The target is a CRISPR-associated Cas1 family helicase from Enterococcaceae, or possibly one domain of it.

Target sequence: MRDCIYVEHQHFVSVKGGSFKFVNVVSKEVTYIPIEEVECLVFENEFSYFSKRLVTKCMEQDIALLFCDKKHSPVTMLTNDFGHSNRLKRLNLQLSLGNKIKNVCGEK

Starting binder: MKKVKFTKEQKKEALKKLKRATDLFEVFTVKISPDKITVTFLDDEDDDTWGFPLKNGYIAFVSKKGLTLYKLERLDQ

Every structure and outcome here is a computed prediction, not a lab result.

## Binder positions 17 and 49

For the Lys17Asn/Thr49Asp variant, predicted affinity held steady. Asn17, on the binder's first helix, gave up a hydrogen bond to the target's Glu46 backbone but gained contact with its Tyr49. Asp49 kept a backbone bond to target Lys52 and added a salt bridge. Gains and losses may have cancelled, and the starting binder remained the working design.

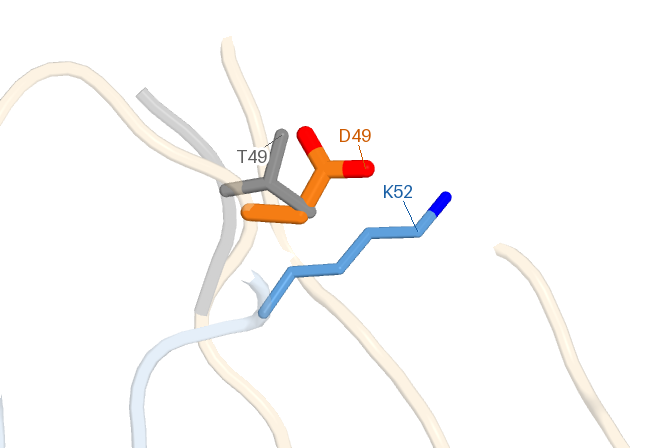
Thr49Asp beside target Lys52, with the old side chain gray, the new one orange and target residues blue. These views use one predicted model apiece and draw its polar contacts as dashes; only those that persist from model to model count as bonds in the text.

## Binder positions 1 and 73

After Met1Tyr/Glu73Thr, the binder was predicted to bind more loosely. Tyr1 lay against target Leu78 as methionine had, and Thr73 gained a backbone hydrogen bond with target Met77. Binder Asp47 lost its bond to target Ser51, but the contacts don't clearly explain the decline.

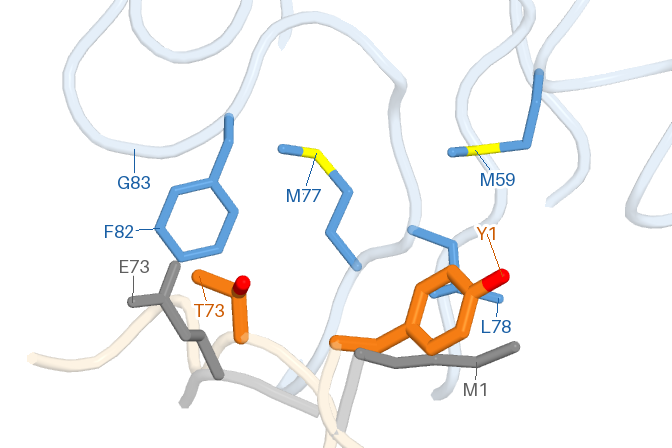
Glu73Thr and Met1Tyr, with target residues including Met77 and Leu78.

## Binder positions 47 and 61

Modelled affinity after Asp47Glu/Phe61Tyr stood below that of the working design. The longer Glu47 kept the loop's salt bridge to target Arg53 and reached Ser14 and Val15 as well. On the binder's fourth strand, Phe61 had rested against the target's Phe50, Lys52 and Val55, and tyrosine lost Val55. Its hydroxyl may be a poor match for that largely nonpolar spot.

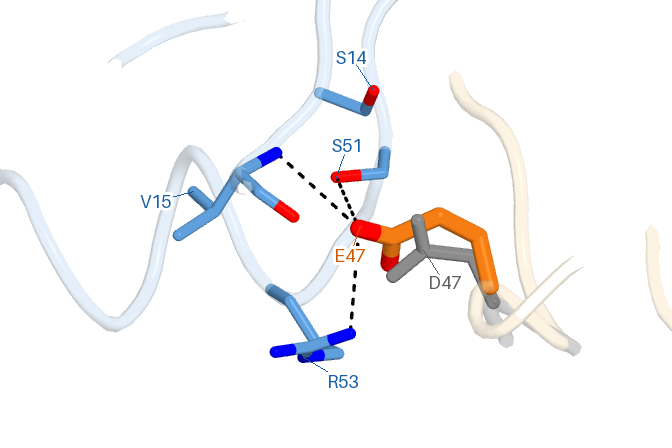
Asp47Glu with target Ser14, Val15, Ser51 and Arg53.

## Binder positions 20 and 49

For the Arg20Val/Thr49His variant, computed affinity declined. Val20 met target Phe47, which arginine had only brushed, and His49 kept threonine's contacts with target Lys52. The losses came elsewhere, including the salt bridge from binder Asp47 to target Arg53 and the backbone bond from binder Ala21 to target Tyr49. Either substitution could have shifted the fit.

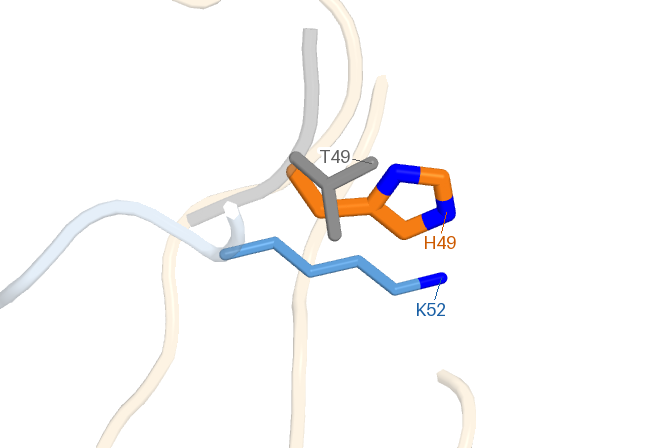
Thr49His beside target Lys52.

## Binder positions 61 and 74

After Phe61Leu/Arg74Met, the binder was expected to hold on less tightly. Met74 settled against target Thr76, but Leu61 only grazed the target's Phe50 and no longer reached Lys52 or Val55. Leucine is hydrophobic too, yet it seemed too small to replace the ring.

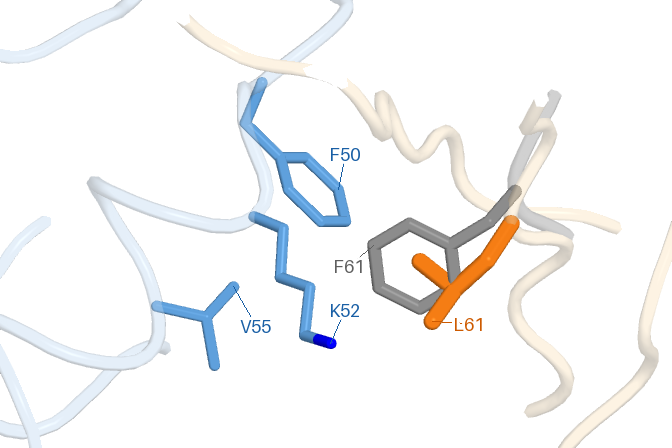
Phe61Leu with target Phe50, Lys52 and Val55.

## Binder positions 50 and 75

Predicted affinity after Trp50Ala/Leu75Met fell short of the working design's. Trp50, on the binder's third strand, had spread across the target's Phe12, Val13, Tyr49, Phe50 and Ser51, whereas alanine scarcely reached Phe50. Met75 lost leucine's contacts with target Pro74 and Leu88, plus the backbone bond to Val75. Both substitutions removed hydrophobic packing, so both may have contributed.

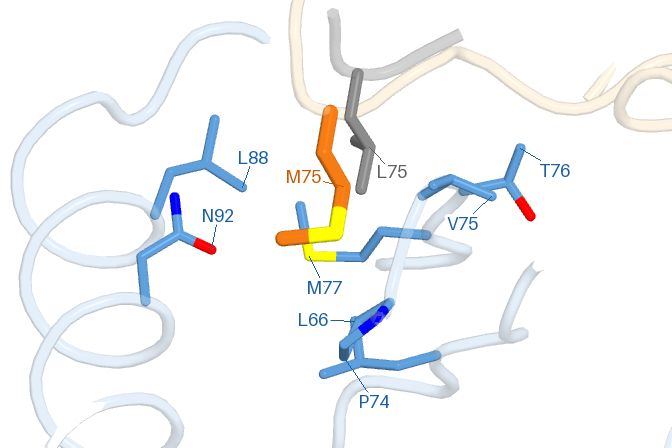
Leu75Met with target residues including Pro74, Val75, Thr76, Met77 and Leu88.

## Binder positions 17 and 61

For the Lys17Ala/Phe61Leu variant, modelled affinity dropped sharply, and the binder could not be placed reliably. Alanine cannot make Lys17's side-chain bond to the target's Glu46 backbone. Phe61Leu had done less badly alongside Arg74Met, which hints that position 17 matters. Since asparagine was tolerated there, the need may be for a polar side chain rather than lysine itself.

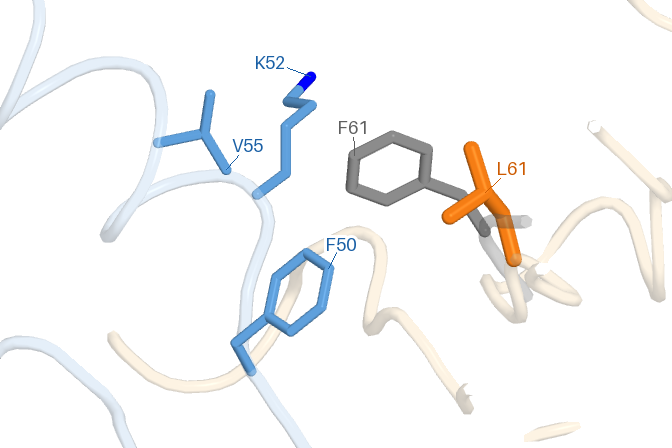
Phe61Leu with target Phe50, Lys52 and Val55.

## Binder positions 21 and 51

After Ala21Met/Gly51Met, the binder was predicted to bind far more loosely, with no dependable docked structure. Ala21 had sat against target Tyr49, and Gly51 had paired its backbone with that of target Phe50. Such close approaches probably leave little room for methionine, though the two effects can't be separated.

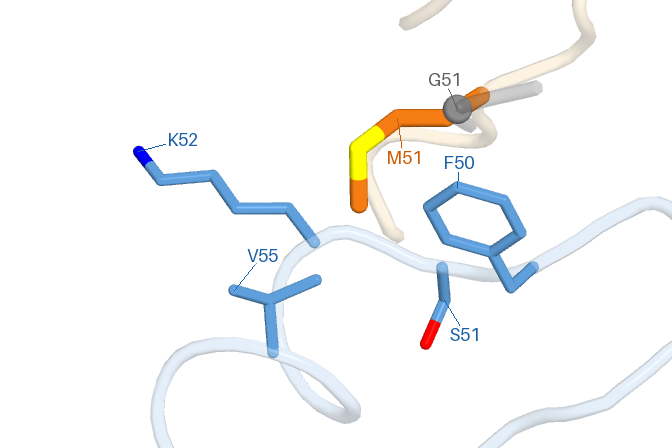
Gly51Met with target Phe50, Ser51, Lys52 and Val55.

## Binder positions 27 and 75

Computed affinity after Val27Ala/Leu75Ile stood level with that of the working design, which was kept. Ala27 lost valine's contact with target Phe12 at little apparent cost. Ile75 preserved everything leucine had done, from the backbone bond with target Val75 to the packing against Pro74 and Leu88. This site seemed to accept either branched side chain.

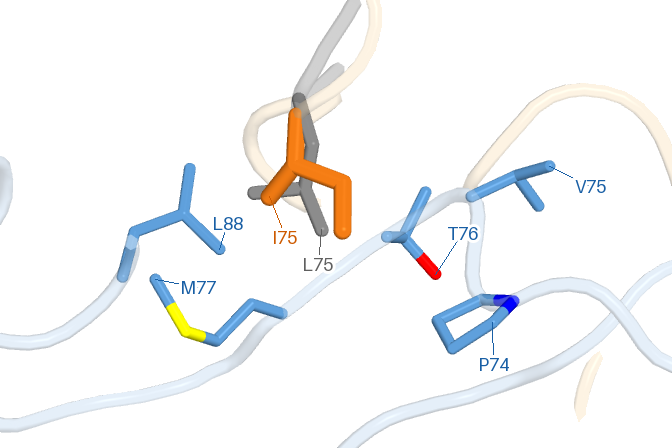
Leu75Ile with target Pro74, Val75, Thr76, Met77 and Leu88.

## Binder positions 47 and 59

For the Asp47Asn/Ile59Asp variant, predicted affinity fell steeply, and no credible binding arrangement emerged. Neutral asparagine cannot form Asp47's salt bridge with target Arg53. Ile59, on the fourth strand, had nestled against the target's Phe50 and Phe67. Burying a charge beside those rings would be costly and may have been the larger problem.

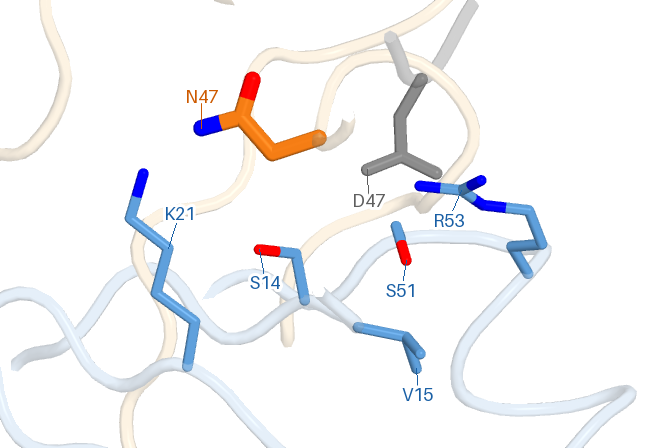
Asp47Asn, overlaid on the working design's pose, with target residues including Ser51 and Arg53.

## Binder positions 26 and 35

After Glu26Leu/Asp35Asn, the binder was predicted to bind tighter. Glu26 had made no lasting target contact, but leucine in this loop packed against the target's Phe12, Val25 and Lys28. Binder Leu24 also gained contact with target Phe12. Position 35 stayed off the interface, so the new hydrophobic packing is the likelier cause, though it wasn't tested alone. This variant became the working design.

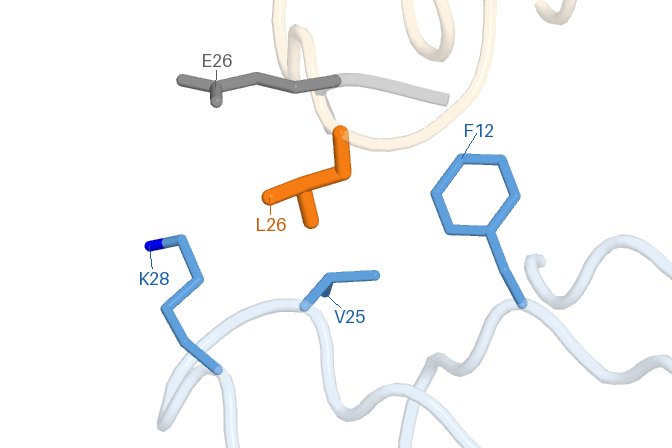
Glu26Leu with target Phe12, Val25 and Lys28.

## Binder positions 20 and 25

Modelled affinity after Arg20Asn/Phe25Gly stood above that of the working design. Arg20 had only skimmed the target's Gln10 and Tyr49, and asparagine just skimmed Tyr49. Phe25 had left the target surface with the previous variant, and glycine made no steady contact either. The contacts don't account for the gain, though glycine's flexibility might help the loop settle. Both substitutions were carried forward.

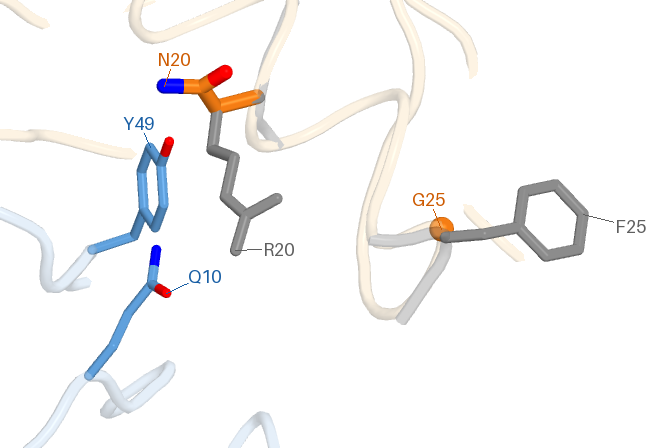
Arg20Asn and Phe25Gly, with target Gln10 and Tyr49.

## Binder positions 27 and 59

For the Val27Lys/Ile59Leu variant, computed affinity declined. Lys27 still touched target Phe12 but brought a positive charge close to target Lys21. Leu59 kept both aromatic partners, the target's Phe50 and Phe67, while binder Trp50 lost contact with target Val13 and Ser14. Charge repulsion or subtly altered packing could be responsible.

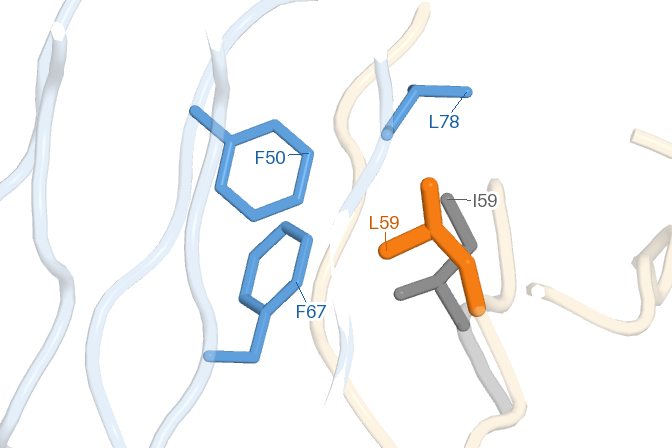
Ile59Leu with target Phe50, Phe67 and Leu78.

## Binder positions 17 and 21

After Lys17Met/Ala21Arg, the binder was expected to bind much more loosely. Met17 traded the hydrogen bond to target Glu46 for packing against Phe47 and Tyr49. Arg21 bonded to the target's Gln10 and the Phe47 backbone, but lost alanine's backbone bond to Tyr49. Binder Leu24 moved off target Phe12 and Val25. The bulky arginine may have displaced the helix, at a cost the new contacts could not repay.

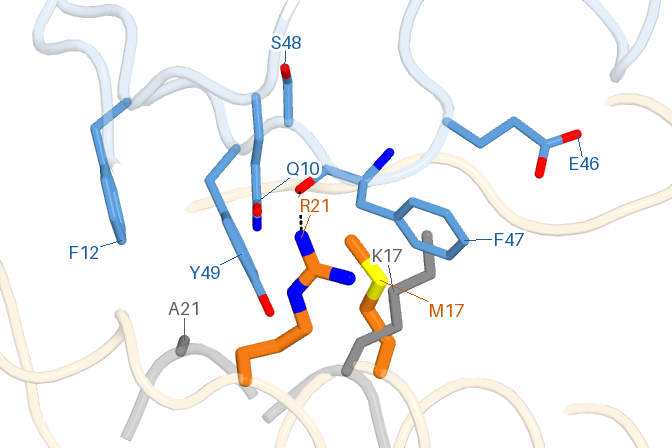
Lys17Met and Ala21Arg, with target residues including Gln10, Glu46, Phe47 and Tyr49.

## Binder positions 50 and 72

Predicted affinity after Trp50Ala/Leu72Ile stood far below that of the working design. Ile72 kept leucine's contacts with the target's Phe67, Thr76 and Leu78. Ala50 again gave up nearly all of tryptophan's broad footprint, making the missing ring the probable cause.

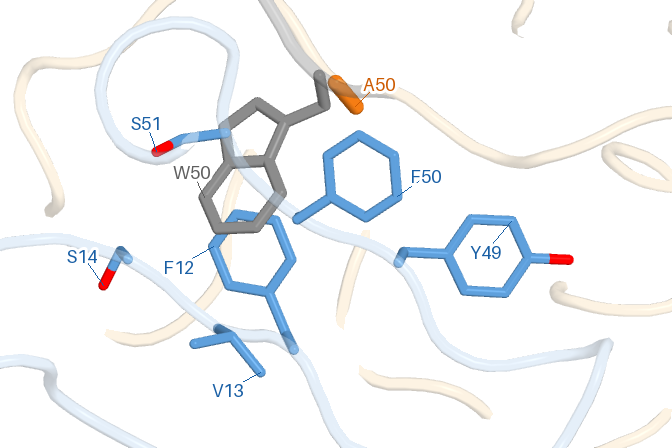
Trp50Ala with target Phe12, Val13, Ser14, Tyr49, Phe50 and Ser51.

## Binder positions 61 and 73

For the Phe61Glu/Glu73Arg variant, modelled affinity plunged, and the binder's placement became uncertain. Glu61 put a charge where phenylalanine had covered the target's Phe50 and Val55, a plausible reason for the loss. Arg73 also reversed the charge of a loop residue whose backbone had bonded to target Met77 in the working design.

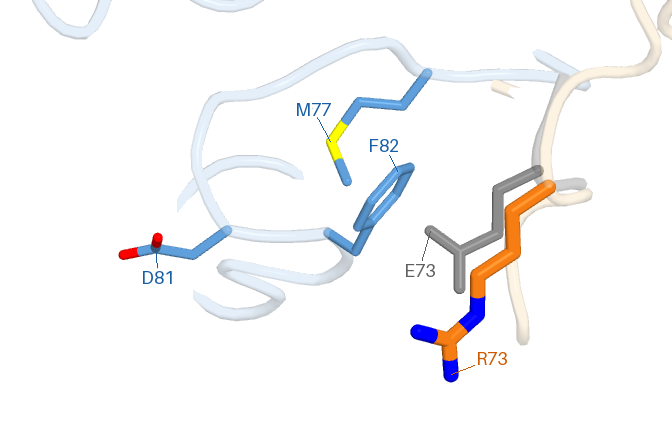
Glu73Arg with target Met77, Asp81 and Phe82.

## Binder positions 61 and 75

After Phe61Trp/Leu75Met, the binder was predicted to bind far more weakly. Trp61 kept phenylalanine's partners and added target Ser51. Met75 reached target Leu88 but no longer packed against Pro74 or Val75, and binder Glu73 lost its backbone bond to target Met77. These modest shifts don't fully explain so large a drop, although tryptophan may have been too bulky.

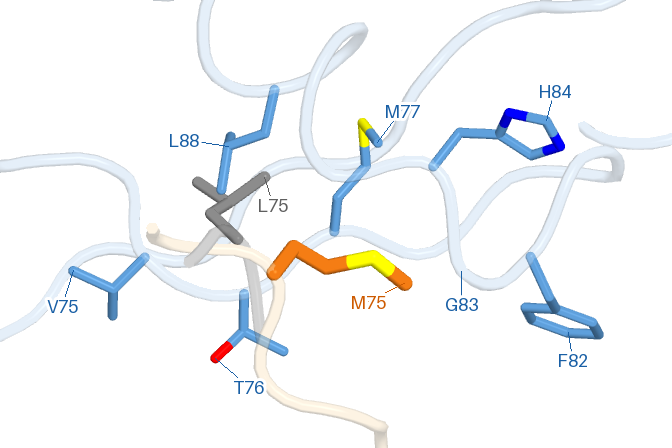
Leu75Met with target residues including Val75, Thr76, Met77 and Leu88.

## What this target wants

The best design carried Arg20Asn/Phe25Gly/Glu26Leu/Asp35Asn. It had a confidently modelled interface and far better predicted binding than the starting binder.

Final binder: MKKVKFTKEQKKEALKKLKNATDLGLVFTVKISPNKITVTFLDDEDDDTWGFPLKNGYIAFVSKKGLTLYKLERLDQ

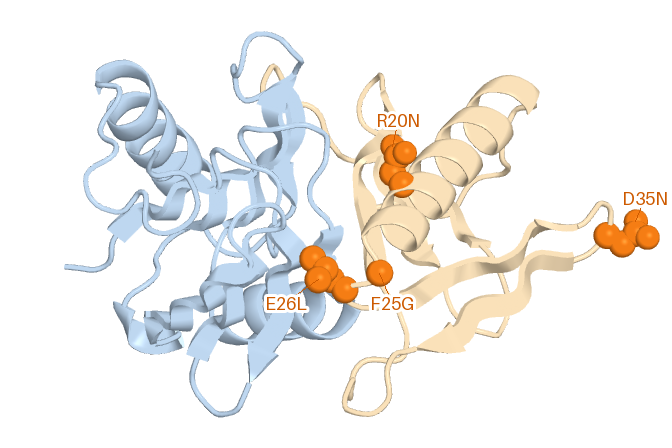
The final complex, with the target pale blue, the binder pale orange and the side chains that differ from the start as orange spheres.

The predictions favor hydrophobic side chains of the right size, arranged around backbone pairing with the target's Phe50, Lys52 and Val75. Because substitutions came in pairs, the preferences at single positions are inferences.

On the binder, they favor tryptophan at 50 to span the surface from target Phe12 to Ser51, and phenylalanine at 61, where smaller, larger and more polar replacements all came with declines. Isoleucine suits 59, against target Phe50 and Phe67, and leucine or isoleucine suits 75. Leucine at 26 extends the packing onto target Phe12 and Val25, and the gain with Asn20 and Gly25 supports keeping both. Positions 21 and 51 appear best kept small, 17 polar, and 47 acidic opposite target Arg53.

They disfavor charges at binder positions 59 and 61, lysine at 27 and methionine at 75. Extra contacts alone were a poor guide, since several variants gained some and still lost predicted affinity.